Reading the interface between a nanobody and GrpE

The surface covered by the binder is a helical stretch of GrpE, where methionines, leucines and other hydrophobic side chains lie among acidic ones. This GrpE comes from a Parcubacteria group bacterium and is a nucleotide exchange factor for the chaperone DnaK. The binder is a 124-residue nanobody that reaches it mainly through the CDR3 loop. All structures here are models, so read every effect on binding as a prediction and not a measurement.

Target sequence, possibly just one domain of the protein: MSEQFKGEKGPASENLEDQKHRELQEAMDEEDRIMREIDNVLASTQDKAEAEKIVLEKLAPLMDEAMKKSSEALRVWLDTMREASERERKELNDMEKDLGKE

Starting nanobody: QVQLQESGGGLVQAGGSLRLSCAASGRTSILKNMGWFRQAPGKEREFVATVRLSDGSTVYADFVKGRFTLSRDNAKNMVYLQMNSLKPEDTAVYYCGASRLSSLTTNDRLYYYWGQGTQVTVSS

Residues are numbered sequentially along each chain, without an antibody numbering scheme. Changes are always in the nanobody, and in CDR3 unless noted. Each variant is built on and compared with the parent sequence, meaning the best design up to that point.

Q: Binder Leu101 packs against target Met35, Ile38 and Asp39, while binder Thr106 only grazes target Glu52. What does L101N + T106H do?

A: The variant ranks far lower, and the starting design remains the parent. No reliable binding pose emerges. A polar asparagine is probably a poor replacement for leucine against methionine and isoleucine, although the histidine may share the blame.

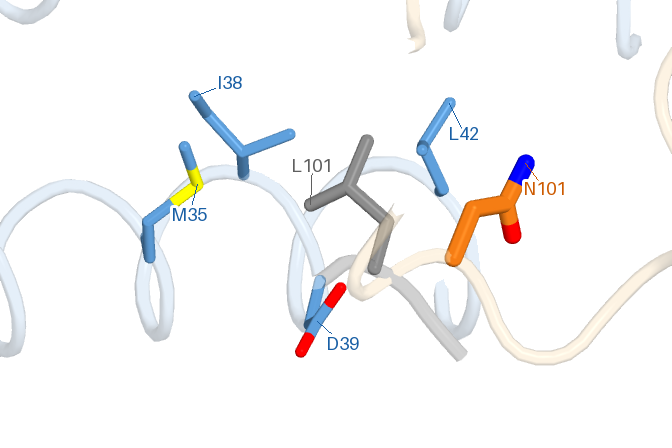
L101N near target Met35, Ile38, Asp39 and Leu42, with the old side chain gray, the new one orange and target residues blue, as in all close-ups. The close-ups each come from a single predicted structure, whose polar contacts are dashed; a bond that most other predictions lack is treated as absent in the text.

Q: Binder Ser103 makes a backbone hydrogen bond to target Asp39 and rests against target Leu42, and binder Tyr113 lies against target Met67. How does S103G + Y113S fare?

A: Predicted binding is weaker, so neither change is kept. Gly103 only brushes Asp39, and Ser113 has no lasting contact with the target. Both changes remove packing surface, and glycine may also loosen the backbone that made the hydrogen bond.

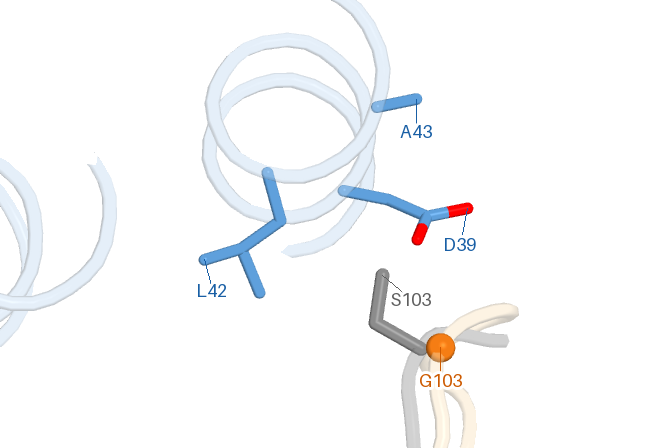
S103G beside target Asp39, Leu42 and Ala43.

Q: Binder Ser103 contacts target Asp39 and Leu42, and binder Asn107 sits at the fringe of target Glu52 and Leu56. What happens with S103Y + N107L?

A: The modelled interface improves, and this variant becomes the parent sequence. Tyr103 keeps the backbone hydrogen bond and covers target Ala43 as well as Leu42, while Leu107 settles against Glu52 and Leu56. The added hydrophobic coverage seems to outweigh two losses: the hydrogen bond from binder Thr105 to Glu52, and the packing of binder Leu110 against Leu56. The gain belongs to the pair of changes.

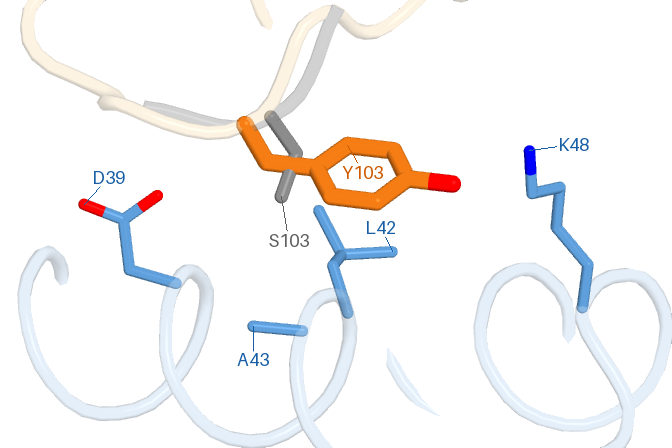
S103Y with target Asp39, Leu42, Ala43 and Lys48.

Q: Binder Leu107 now lies against target Glu52 and Leu56, and binder Leu110 against target Val55. What is the effect of L107S + L110R?

A: It scores far below the parent and is dropped. The model cannot place the nanobody with confidence. Swapping the leucines for a small polar residue and a charged one probably deprives the Val55 and Leu56 patch of its nonpolar partners.

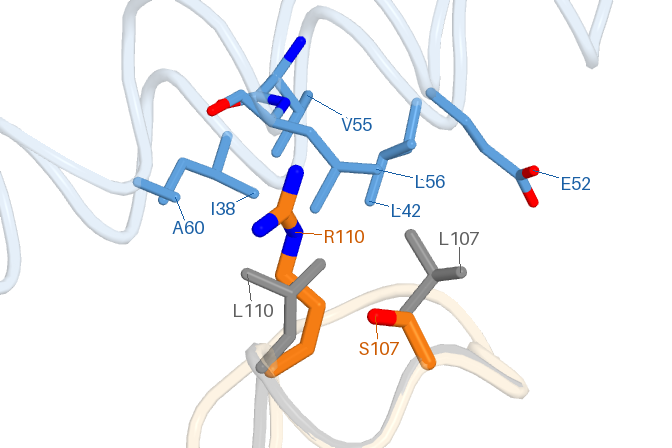
L107S + L110R laid onto the earlier design's pose, near target Ile38, Glu52, Val55 and Leu56.

Q: Binder Arg100 forms salt bridges with target Glu31 and Asp32 and leans on Met35. Binder Ser102 hydrogen-bonds through its backbone to target Asp39, and binder Tyr112 contacts target Met35, Met63 and Met67. Where does R100K + S102D + Y112H rank?

A: Far lower than the parent, which stays in place. There is no dependable pose to inspect. Asp102 would bring a negative charge close to Asp39, and histidine offers the methionines a smaller, more polar ring. Either could matter, but the three changes cannot be separated here.

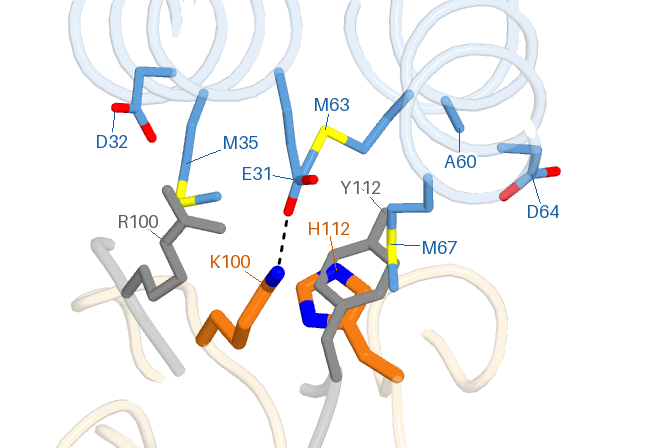
R100K + Y112H among target Glu31, Asp32, Met35, Met63 and Met67.

Q: The contact made by binder Ser102 is its backbone hydrogen bond to target Asp39. What does S102N do alone?

A: This change is expected to enhance affinity, and it joins the parent sequence. Asn102 makes the same backbone bond and nothing new, so the contacts do not explain the gain. A neutral amide may simply suit the loop or its acidic surroundings.

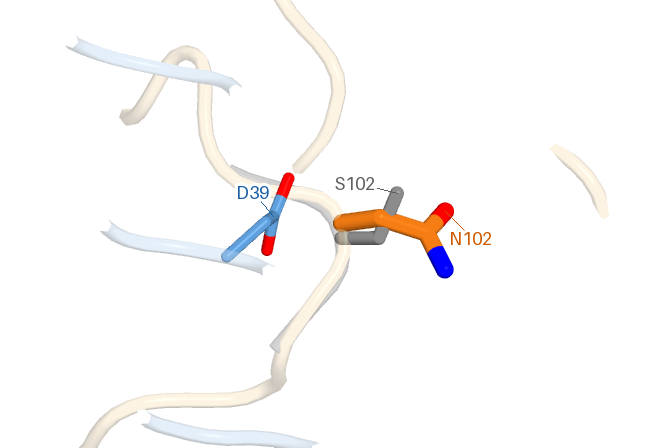
S102N next to target Asp39.

Q: Binder Tyr112 sits against target Met35, Met63 and Met67. How does Y112F, which removes only the hydroxyl, compare?

A: It ranks lower, and tyrosine stays. Phe112 touches the same methionines, leaving no obvious cause in the contacts. The hydroxyl may help by keeping a polar edge toward solvent or by steadying the loop.

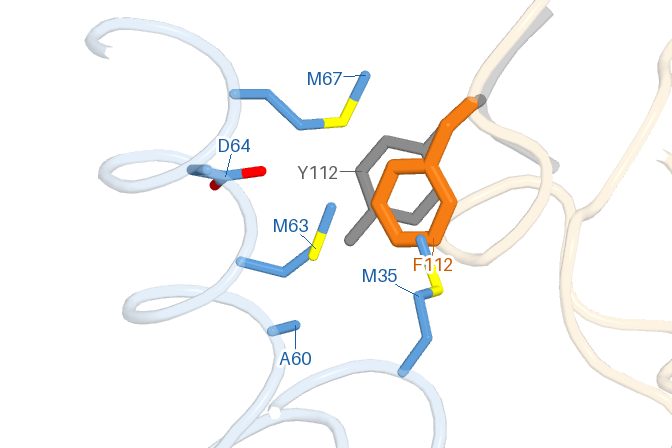
Y112F near target Met35, Met63, Asp64 and Met67.

Q: In the current parent, binder Tyr113 only skims target Met67. What follows from Y113H?

A: Predicted binding is about the same, and the parent is retained. His113 has no persistent target contact, which suggests that the light touch of the tyrosine contributes little.

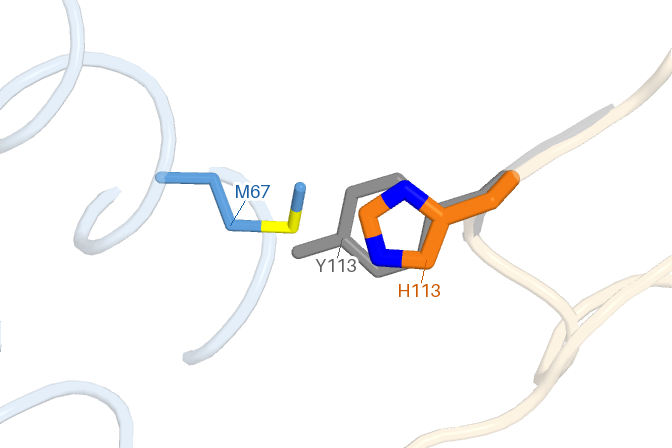
Y113H and target Met67.

Q: Binder Leu101 contacts target Met35, Ile38 and Asp39, while binder Tyr103 bonds to Asp39 and covers target Leu42 and Ala43. What about L101A + Y103V?

A: The modelled interface deteriorates, and both changes are discarded. Ala101 hardly reaches Met35 and Asp39 and loses Ile38, whereas Val103 keeps the tyrosine's partners. Binder Arg109 gains contact with target Ala60, and binder Leu110 with Ile38, but this apparently does not make up for the two smaller side chains.

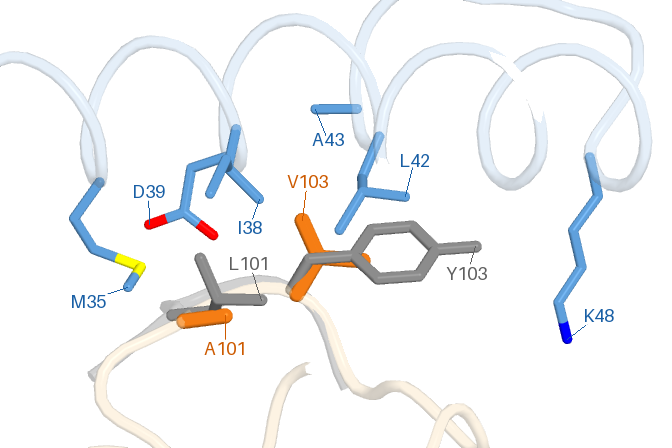
L101A + Y103V against target Met35, Ile38, Asp39, Leu42 and Ala43.

Q: Binder Leu31, in CDR1, has no regular contact with the target, and binder Tyr103 engages target Asp39, Leu42 and Ala43. How does L31I + Y103V score?

A: It scores below the parent and is not kept. Ile31 also stays clear of the target. Val103 retains the backbone bond and packs against Asp39, Leu42 and Ala43, so no partner is lost. The smaller surface of valine is a plausible cause, though an indirect effect from CDR1 cannot be excluded.

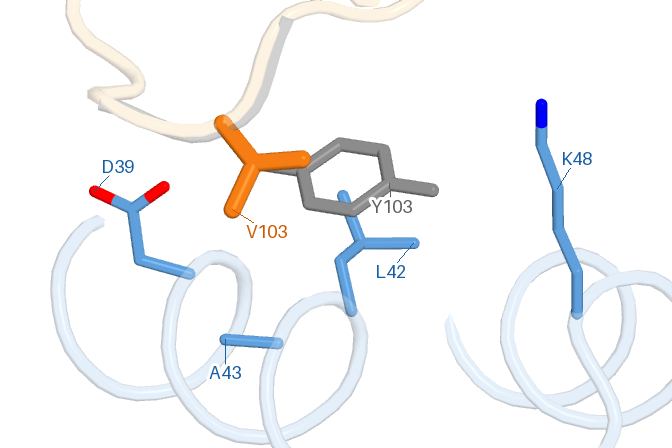
Y103V with target Asp39, Leu42, Ala43 and Lys48.

Q: Binder Arg27, in CDR1, lightly touches target Met28 and Glu31, and binder Tyr113 just reaches target Met67. What does R27F + Y113W bring?

A: The pair is expected to reduce affinity, so the parent stands. Phe27 finds no stable contact, Trp113 still only grazes Met67, and binder Tyr112 loses its packing against target Met35. The new rings add no useful surface, and removing a positive charge near Glu31 may carry a cost.

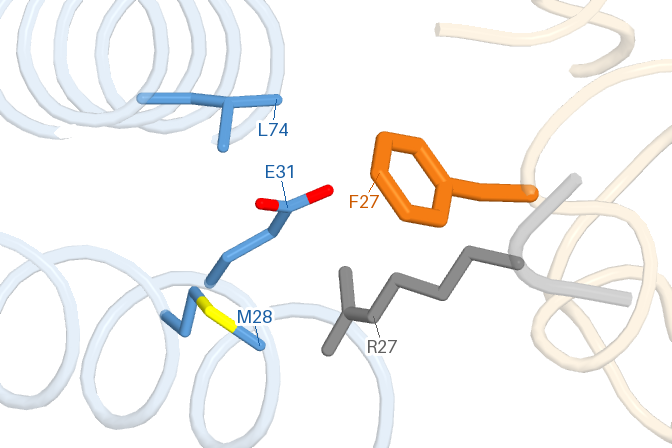
R27F near target Met28, Glu31 and Leu74.

Q: Binder Asn102 and Tyr103 both make backbone hydrogen bonds to target Asp39, and Tyr103 also covers target Leu42 and Ala43. Binder Thr106 has no consistent contact. What comes of N102P + Y103V + T106P?

A: Predicted binding is much weaker, and nothing is carried forward. No trustworthy pose is found. Proline has no backbone NH to donate and restricts loop shape, so Pro102 could disrupt the bonding to Asp39. Pro106 and Val103 may add to the damage.

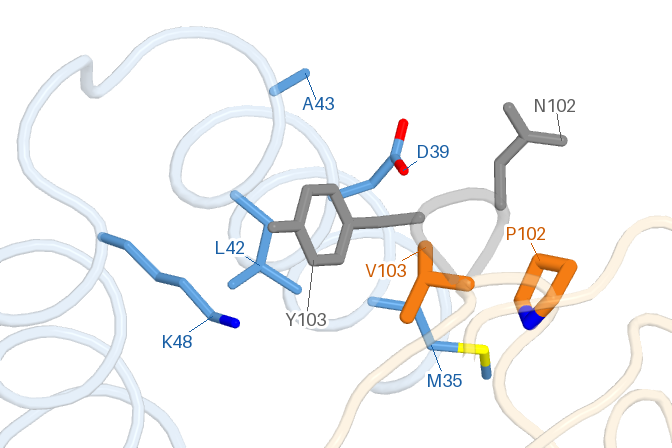
N102P + Y103V beside target Asp39, Leu42 and Ala43.

Q: Binder Leu101 rests on target Met35, Ile38 and Asp39, and binder Tyr113 is marginal at target Met67. How does L101H + Y113H do?

A: This variant ranks lower and is set aside. His101 keeps the leucine's partners and adds a hydrogen bond to Asp39, against which binder Tyr103 now packs too. However, binder Arg100 loses its salt bridge to target Asp32, binder Tyr112 loses Met35, and His113 stays off the target. Since Y113H alone made little difference, L101H is the likely cause. An extra hydrogen bond need not repay a disturbed fit.

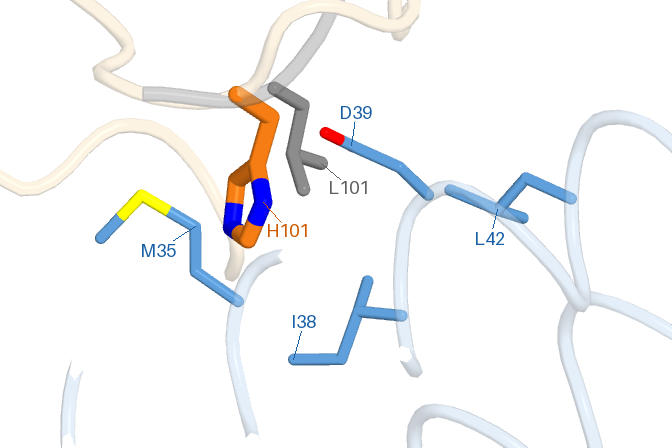
L101H with target Met35, Ile38, Asp39 and Leu42.

Q: Binder Arg100 pairs with target Glu31 and Asp32 and touches Met35, binder Asn102 bonds to target Asp39, and binder Tyr113 brushes target Met67. What is the result of R100K + N102Q + Y113G?

A: The variant scores above the parent and replaces it. Lys100 packs against Glu31 and Met35, keeping the salt bridge to Glu31 but not to Asp32. Gln102 preserves the backbone bond, and Gly113 makes no steady contact. Elsewhere, binder Arg27 gains target Leu74, Tyr103 packs against Asp39, and Arg109 gains target Ala60, while Tyr112 gives up target Met35 and Met63.

This pattern suggests a small resettling of the nanobody that cannot be credited to any one change. It also hints that R100K was not, by itself, the trouble in R100K + S102D + Y112H.

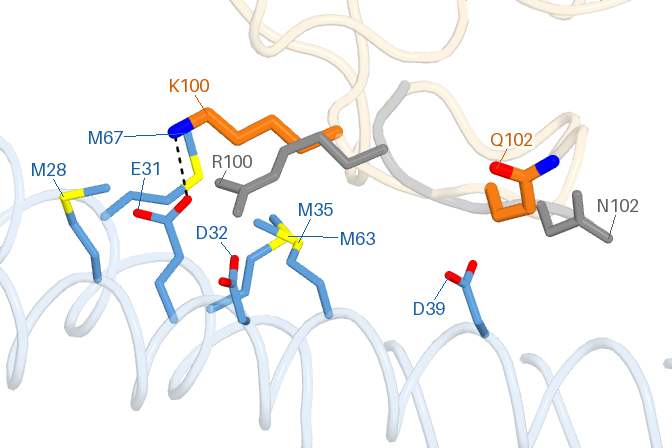
R100K + N102Q near target Glu31, Asp32, Met35 and Asp39.

Q: In the new parent, binder Leu101 still packs against target Met35, Ile38 and Asp39. What does L101W do?

A: It is expected to reduce affinity sharply, and leucine is retained. The model gives no convincing pose. Tryptophan is probably too bulky to sit here while the neighboring backbone stays bonded to Asp39.

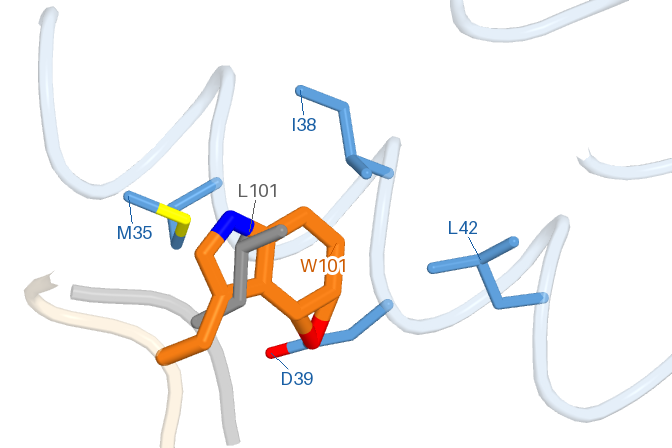
L101W at target Met35, Ile38, Asp39 and Leu42.

Q: Binder Thr105 grazes target Leu42. Binder Arg109 lies along target Leu56 and Ala60 and forms a salt bridge with Asp64, and binder Leu110 contacts target Val55 and Met63. How does T105I + R109A + L110F fare?

A: The modelled interface deteriorates greatly, leaving the parent unchanged. Ile105 packs against Leu42, and Phe110 adds target Ile38 and Ala60 to the leucine's partners. Ala109, though, loses the salt bridge and scarcely reaches Leu56. Binder Arg27 also leaves target Leu74, and binder Tyr103 stops packing against target Asp39. Removing the arginine is a likely cost, but crowding by the larger side chains could contribute.

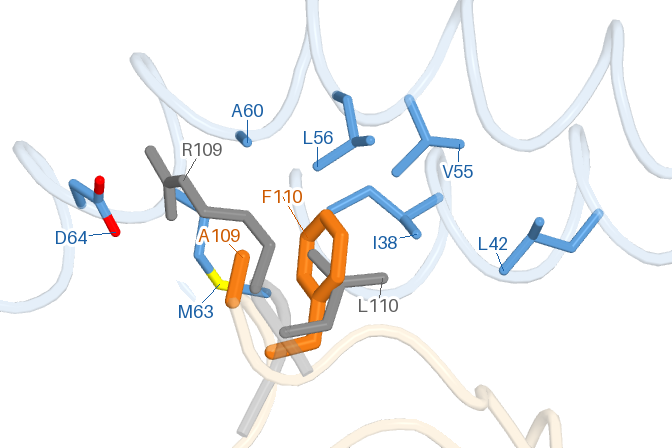
R109A + L110F among target Ile38, Val55, Leu56, Ala60, Met63 and Asp64.

Q: Binder Leu101 lies against target Met35, Ile38 and Asp39, and binder Leu107 against target Glu52 and Leu56. What happens with L101Y + L107R?

A: The variant ranks far lower and is not adopted. Its pose is too uncertain to read contacts from. Tyrosine may crowd the site at 101, and arginine, although it might pair with Glu52, would put a charge beside Leu56.

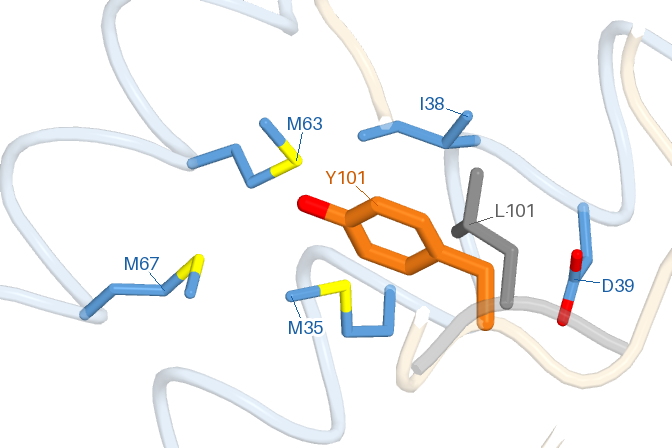
L101Y laid onto the earlier design's pose, near target Met35, Ile38, Asp39 and Met63.

Q: Binder Leu101 has target Met35, Ile38 and Asp39 as its partners. How does L101F compare on its own?

A: Predicted binding is much weaker, so Leu101 stays. Phe101 keeps those partners and also reaches target Met63. Yet packing is lost between binder Arg27 and target Leu74, binder Lys100 and target Glu31, and binder Tyr103 and Asp39. The ring seems to gain its local contact by displacing other parts of the interface.

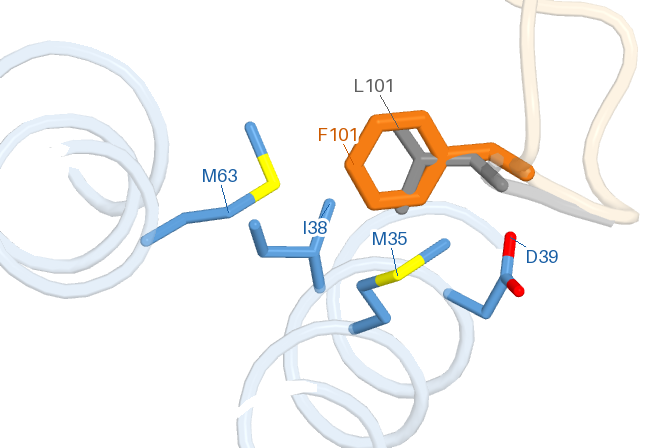
L101F against target Met35, Ile38, Asp39 and Met63.

The best design overall is the parent sequence produced by R100K + N102Q + Y113G. Relative to the start it carries R100K + S102Q + S103Y + N107L + Y113G. It ranks far higher than the starting nanobody, and its interface is modelled with confidence.

Final nanobody: QVQLQESGGGLVQAGGSLRLSCAASGRTSILKNMGWFRQAPGKEREFVATVRLSDGSTVYADFVKGRFTLSRDNAKNMVYLQMNSLKPEDTAVYYCGASKLQYLTTLDRLYYGWGQGTQVTVSS

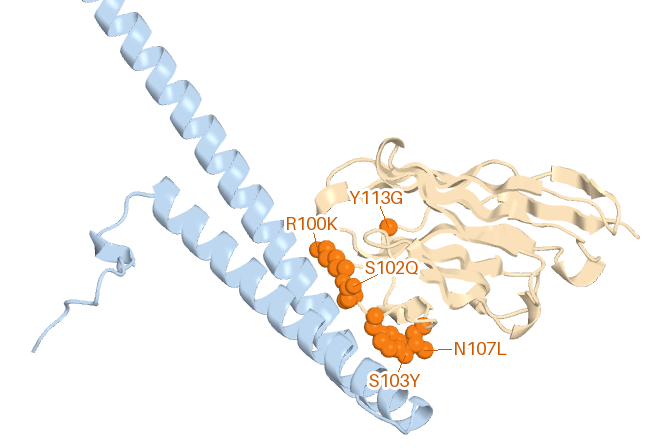
The whole final complex, with the target pale blue, the binder pale orange and the side chains that differ from the start as orange spheres.

On this GrpE surface, the predictions favor a CDR3 with well-fitted hydrophobic side chains and positive charges at its edges. Leucine at binder position 101 suits target Met35 and Ile38, and every variant with a smaller, polar or aromatic residue there ranks lower. Positions 102 and 103 should keep their backbone hydrogen bonds to target Asp39, with a neutral amide at 102 and tyrosine at 103 to cover target Leu42 and Ala43. Leucines at 107 and 110 serve the patch formed by target Val55, Leu56 and Met63, and tyrosine is preferred at 112, next to target Met67. At the edges, the favored design has lysine at 100 facing target Glu31 and arginine at 109 facing target Asp64. Position 113 needs no large side chain.

The predictions argue most directly against a bulky ring at 101. From changes tested only in combination, they also caution against aspartate or proline at 102, glycine or valine at 103, polar or charged residues at 107 and 110, and removing Arg109. A new contact is worth having only if the rest of the modelled interface does not pay more for it.